Side-chain changes in a minibinder against a DUF1257 protein

The target was a DUF1257 domain-containing protein from Acidobacteriota: MSKYAHTVTELREGKHLVEALREMGYHPEVHPQGAKLNSYYSEQETKVAHVIIRRRELPGAYGDIGFVRQPDGRFGMVGDELDEHAGYGAKWLGRAQQIYKEKQTLAVARTKGYILKKREVIQALQGQQVRLQFAVRR

The starting design was a 63-residue minibinder: EDKPELIVIFGTDGSVYLEAIKYNKDGKELQRFVFKAITKKIKIPADILLETFTDSVLKILSQ

The two are predicted to dock like this:
């Protein structure tokens, strides 16, 4: 019997979350009041989320992926427990959070007047790294 | 004359490293200051890290 799994994330700003998911190739739905998640085995448990990637965009997934705003301001990620074995587990979330943090950092750098000189993607021992190099003050 | 540069590095494991580097006019590294933003017990959001640590690190490199 499938269950929904819940994962704590570092994601706070819906704008950057949506931007990250779009960069990964998804078209997330935004529901400020929440919308129901659906799964392949149908709806034995109702879950609601505020940012949703529908299953039709998730090859091999049993259900939608939802991001639920928590009381502390962070999003929790909700999905079918089996989908972490279909490629929608910690590595997938890590990639989404990596892109999210890049977007946040670029926004803060712009506010501080830092100039992006170089962006690199480097394969490191523990996985892909994104490096941003800024000139400080002009 | 030598201006520091800031490097931010994001891993897929949630790690964020911040480096501030001072170069001489020939492009050689004179000084490097490195922070690892995520420890096993404490997670710092990247926006807070960038806001909090960059000013302190750049101030140190300006000395």

The site combined a target strand with a neighboring helix. The binder's first strand paired with target Val130, Leu132 and Phe134 through backbone hydrogen bonds, while its helix lay against target Thr105, Val108 and Tyr114. Every structure and binding outcome described here was computed, not measured. Each variant was built on the baseline, meaning the best design so far, and its mutations were carried forward only if it ranked higher.

I9K with Y17Q was predicted to be neutral for binding. Lys9, on the binder's first strand, rested against target Gln129 and Arg131 as isoleucine had, although it brought a positive charge near the arginine. On the second strand, Gln17 lost the tyrosine's faint contact with target Gln129. Lysine's long carbon chain may have stood in for isoleucine.

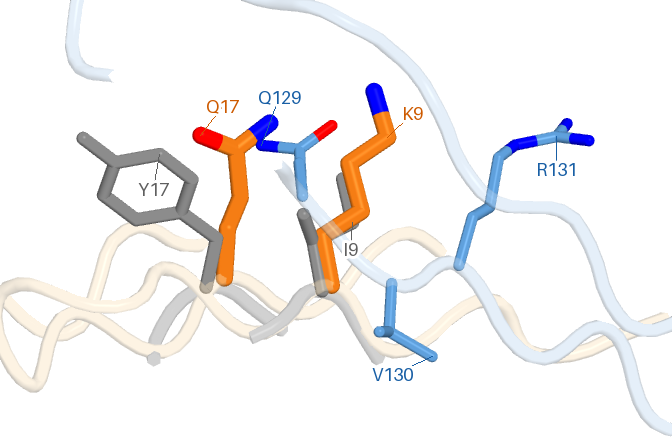
I9K and Y17Q near target Gln129, Val130 and Arg131, with old side chains in gray, new ones in orange and target residues in blue. Throughout, dashed lines are the polar contacts of just the one model drawn; some don't hold up in repeat predictions, and the text doesn't count them.

With L6I, predicted affinity was neither raised nor lowered appreciably. Isoleucine preserved this strand position's backbone hydrogen bond to target Phe134 and its packing against Tyr114, and also reached Val136. The two hydrophobic isomers appeared to suit the patch equally well, and the binder kept Leu6.

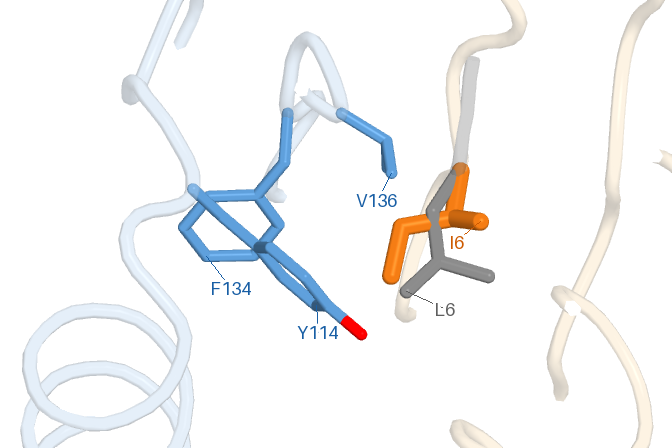
L6I beside target Tyr114, Phe134 and Val136.

Modelled binding by the variant carrying E5I and L50T trailed that of the baseline. Binder Glu5 had formed a salt bridge with target Lys117 and a hydrogen bond to Gln133, whereas isoleucine merely leaned on Gln133. In the binder's helix, Thr50 gave up leucine's packing against target Thr105 and Val108. Either the polar or the hydrophobic loss could have been responsible, and both mutations were dropped.

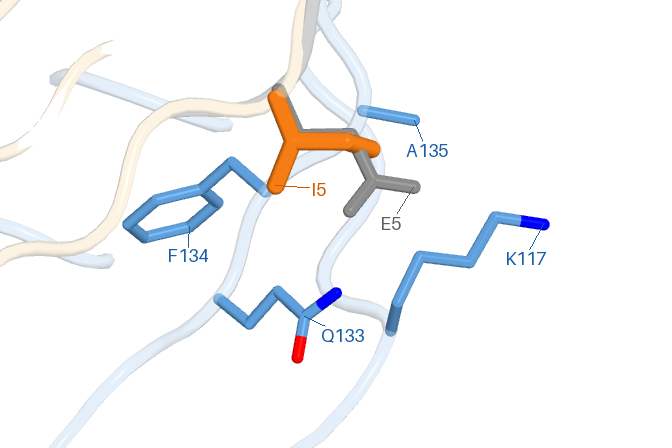
E5I with target Lys117, Gln133, Phe134 and Ala135.

The variant with K3R and D13E was expected to bind more weakly than the baseline. Both mutations lay in binder loops and conserved charge. Position 3 had no lasting contact with the target before or after, and position 13 only grazed target Gln126 in either form. The contacts did not explain the decline.

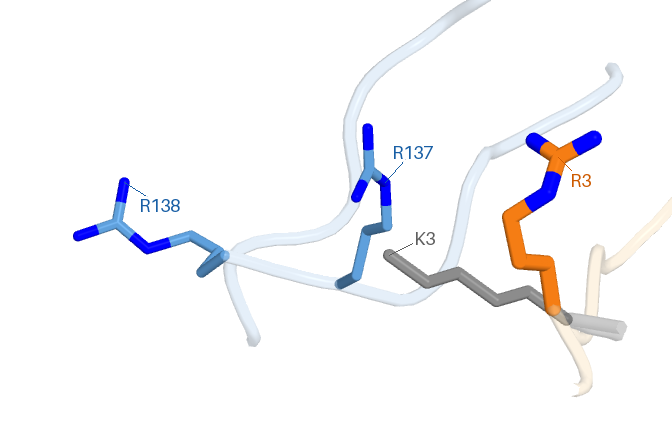
K3R near target Arg137 and Arg138.

E5D seemed, in the prediction, to favor complex formation. Aspartate retained the salt bridge to target Lys117 and the hydrogen bond to Gln133, and added packing against Gln133 and Phe134. Elsewhere, binder Tyr23 gained a hydrogen bond to target Gln133, although some contacts with the target helix disappeared. Being one carbon shorter, aspartate may have fitted closer to the paired strands while offering the same charge. E5D entered the baseline.

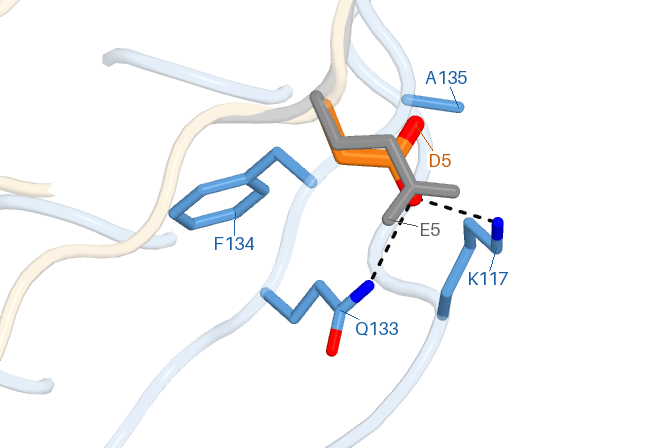
E5D with target Lys117, Gln133, Phe134 and Ala135.

I9T with D47S was computed to be neutral for binding. Binder Thr9 still met target Gln129 but no longer Arg131, and Ser47, in the binder's helix, only brushed target Gln104 where aspartate had rested on Val108. The binder shifted, and its Asp2 replaced Asp5 as the salt-bridge partner of target Lys117, which may have offset the losses.

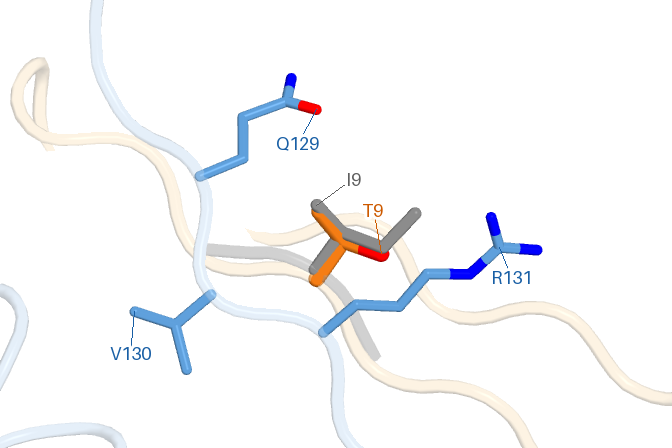
I9T beside target Gln129, Val130 and Arg131.

The next mutation was K3E, which left predicted affinity about where it was. In this baseline, Lys3 in the binder's opening loop lay against target Val136; glutamate instead formed a salt bridge with target Arg137. Exposed charge pairs compete with water and often yield little, and binder Leu6 also lost its contact with target Tyr114.

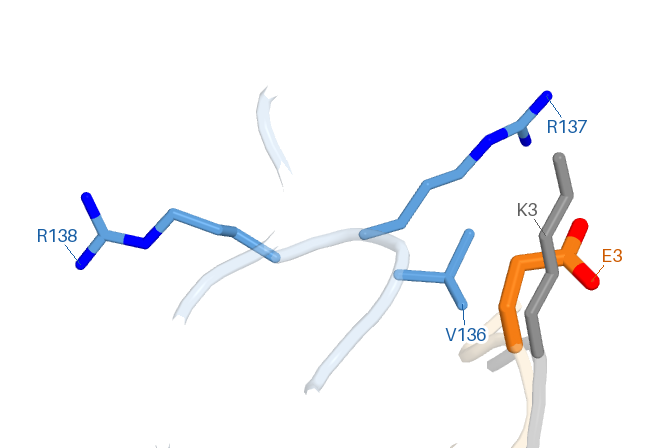
K3E near target Val136, Arg137 and Arg138.

Computed binding by the variant with I9T alone resembled that of the baseline. The smaller, more polar threonine again kept target Gln129 and let go of Arg131. Binder Val8 and Phe10 gained packing, while Asp5 lost its salt bridge to target Lys117. Position 9 did not appear to need a strongly hydrophobic side chain.

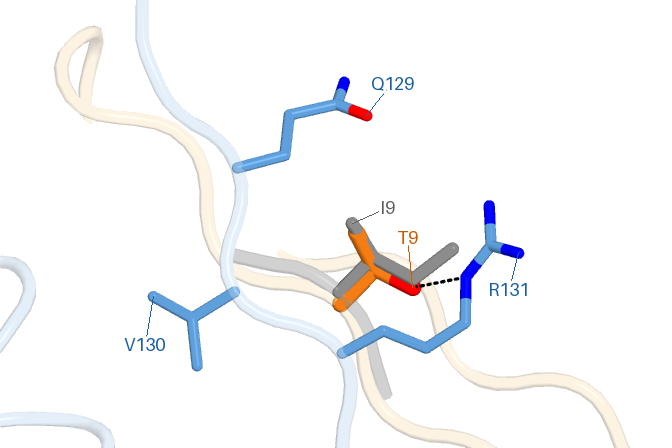
I9T with target Gln129, Val130 and Arg131.

L6I, now made alongside Asp5, was expected to bind about as tightly as the baseline. Isoleucine held the backbone bond to target Phe134 and the contact with Val136, but lost Tyr114, as did binder Thr54. Strand pairing and some hydrophobic cover apparently sufficed, and Leu6 again stayed in the binder.

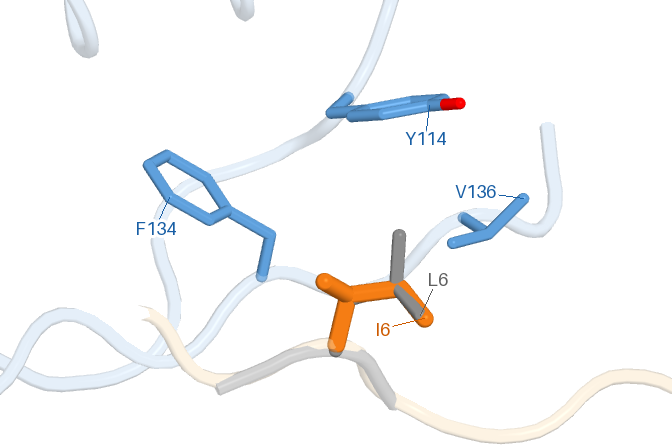
L6I with target Tyr114, Phe134 and Val136.

D47N seemed to leave modelled complex formation unaffected. Exchanging the acid for a similarly sized amide moved this binder helix residue from target Val108 to Gln104. Together with the earlier serine variant, this suggested that a negative charge at position 47 mattered little.

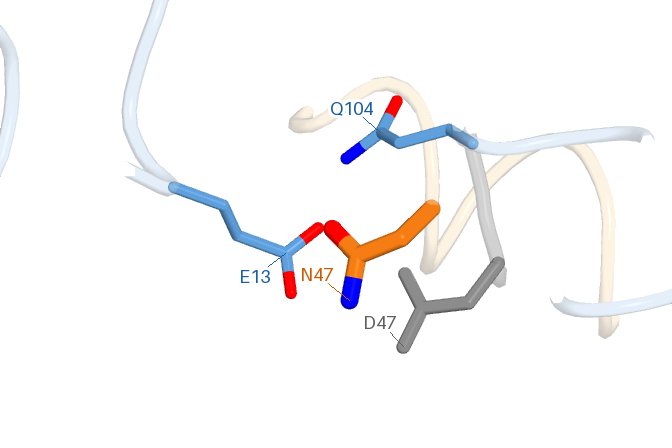
D47N near target Glu13 and Gln104, with the old binder laid onto the new pose.

F10V with L50V was neutral for predicted binding. Phe10 had reached from the binder's strand to target Lys101, Glu102, Thr105 and Leu132; valine packed only against Gln98 and Lys101, though the backbone bonds survived. Binder Leu50 had covered target Thr105, Val108, Ala109 and Tyr114, whereas Val50 made no stable contact. New packing by binder Val8 may have compensated, but the contacts did not fully explain such tolerance.

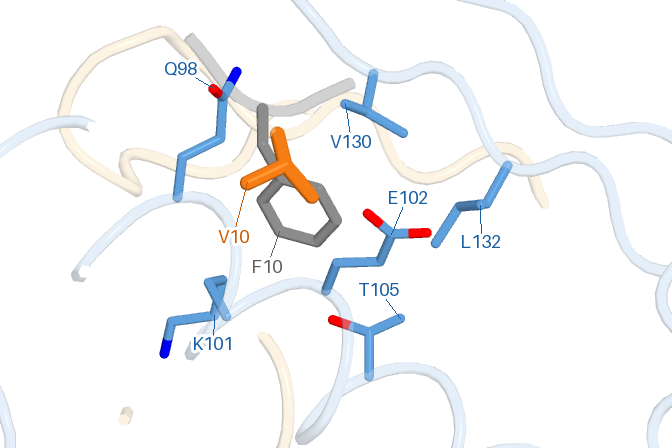
F10V among target Gln98, Lys101, Glu102, Thr105, Val130 and Leu132.

With D5F, predicted affinity fell far below the baseline. The ring lay against target Gln133 and Ala135 but could reproduce neither aspartate's salt bridge to Lys117 nor its hydrogen bond to Gln133. Binder Tyr23 also lost its bond to that glutamine. Other variants had shed the Asp5 salt bridge without penalty, so the cost probably reflected more than that loss, perhaps the poor fit of a bulky nonpolar group among polar neighbors.

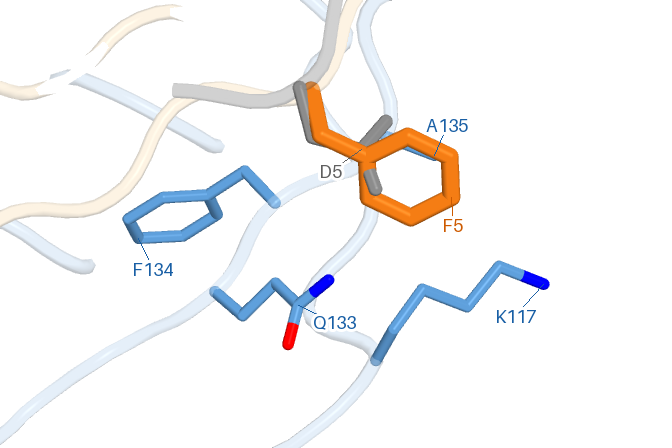
D5F with target Lys117, Gln133, Phe134 and Ala135.

Predicted binding by the variant with A46I and L50A was similar to that of the baseline. Binder Ala46 had touched target Gln104 and Val108, and Leu50 the adjoining patch, but neither replacement engaged the target consistently. Binder Ile60 now met target Val108, hinting that the helix had found another way to rest on the surface.

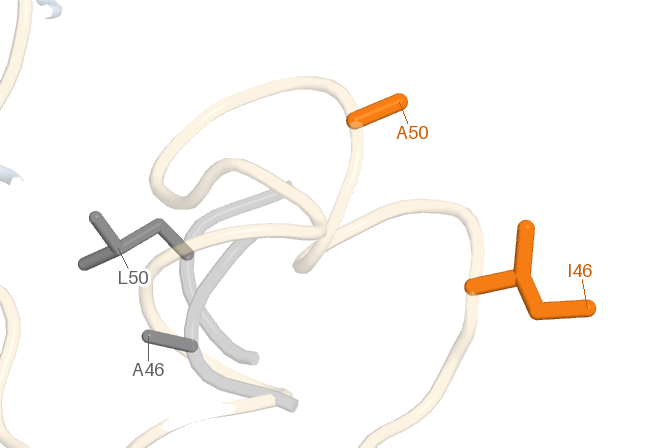
L50A and A46I, with the old binder laid onto the new pose and no target residue close enough to draw.

The variant with T12L and L50F was expected to bind far more tightly than the baseline. In a binder loop, Thr12 had only skimmed the surface, whereas leucine settled against target Arg95, Gln98 and Gly127. Binder Phe50 kept leucine's contacts with target Thr105, Val108, Ala109 and Tyr114 and extended to Phe134. Binder Thr39 also gained hydrogen bonds to target Glu10 and Lys101. Leucine plausibly covered the carbon portions of polar side chains, while the ring filled a largely hydrophobic space between the target's helix and strand. Neither mutation was tested alone, so the gain belonged to the pair, and both joined the baseline.

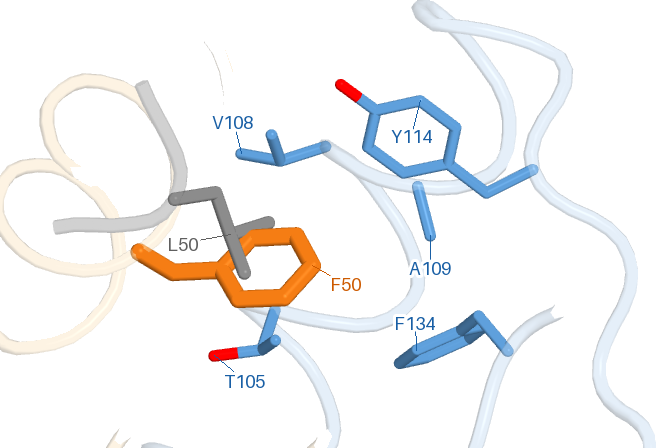
L50F among target Thr105, Val108, Ala109, Tyr114 and Phe134.

A46Q appeared to disfavor complex formation in the model. Glutamine kept alanine's contact with target Lys101 and added a hydrogen bond to Thr105, but binder Lys40 came away from target Glu10. The new bond may not have repaid that loss and the cost of stripping water from an amide. Size alone was a doubtful explanation, since isoleucine had been tolerated here, albeit with L50A.

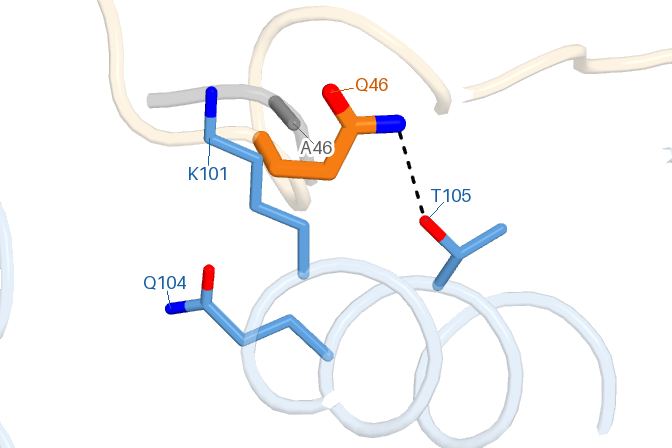
A46Q beside target Lys101, Gln104 and Thr105.

K43G was predicted to be strongly unfavorable for binding. Neither this baseline's Lys43 nor the glycine held a persistent target contact, so the effect was probably indirect. Nearby binder Thr39 lost its hydrogen bonds to target Glu10 and Lys101. The lysine may have helped maintain a loop shape that flexible glycine did not support.

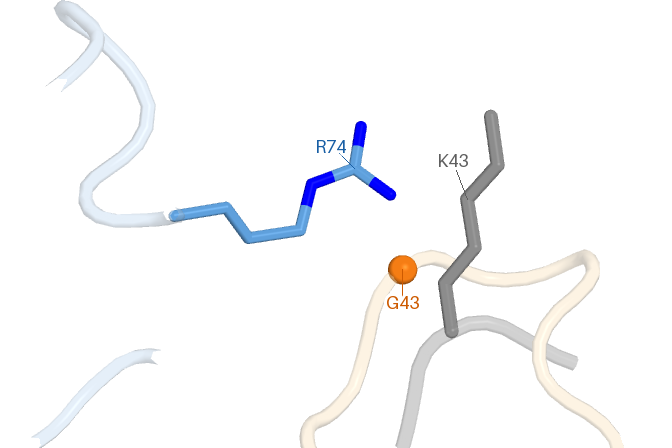
K43G with target Arg74.

With L6T and K43W together, computed affinity was greatly lowered. Binder Thr6 retained the backbone bond to target Phe134 but lost leucine's hydrophobic contacts with Tyr114 and Val136. Binder Trp43, unlike lysine, lay against target Glu10 and Lys101, yet their hydrogen bonds to binder Thr39 vanished again. Lost strand packing, a disturbed loop or both could have caused the drop.

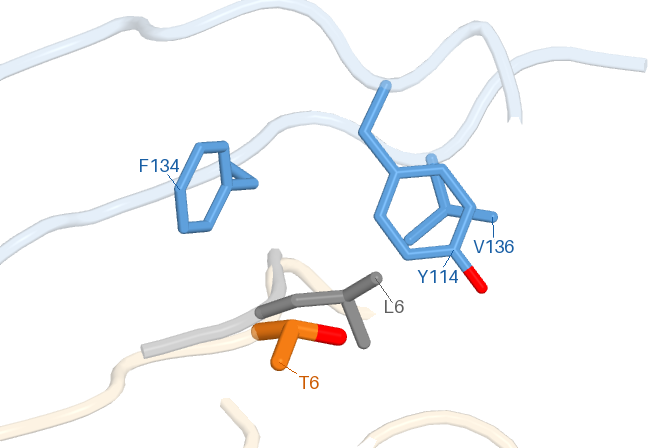
L6T beside target Tyr114, Phe134 and Val136.

The best design carried E5D, T12L and L50F, had a confidently modelled interface and was predicted to bind far better than the start: EDKPDLIVIFGLDGSVYLEAIKYNKDGKELQRFVFKAITKKIKIPADILFETFTDSVLKILSQ

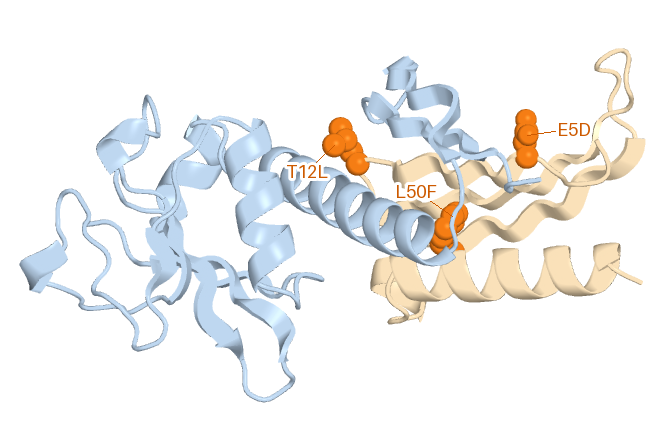
The final complex, with the target in pale blue, the binder in pale orange and the side chains changed by E5D, T12L and L50F as orange spheres.

Overall, the predictions favored a binder whose backbone at positions 6, 8 and 10 paired with target Phe134, Leu132 and Val130. Along that strand, they preferred a short acidic side chain at position 5, facing target Lys117 and Gln133, and accepted leucine or isoleucine at position 6. The largest gain came jointly from leucine at position 12, against target Arg95 and Gln98, and phenylalanine at position 50, in the patch spanning target Val108, Tyr114 and Phe134. They also favored keeping binder Ala46 and Lys43, with the adjacent loop in reach of target Glu10.

Binder positions 9 and 47 were permissive, and smaller side chains at 10 and 50 were tolerated in some combinations but brought no predicted benefit. The changes to avoid were a bulky hydrophobic residue at 5, glutamine at 46 and glycine at 43, along with the pairs E5I with L50T, K3R with D13E, and L6T with K43W, whose individual contributions remained unresolved.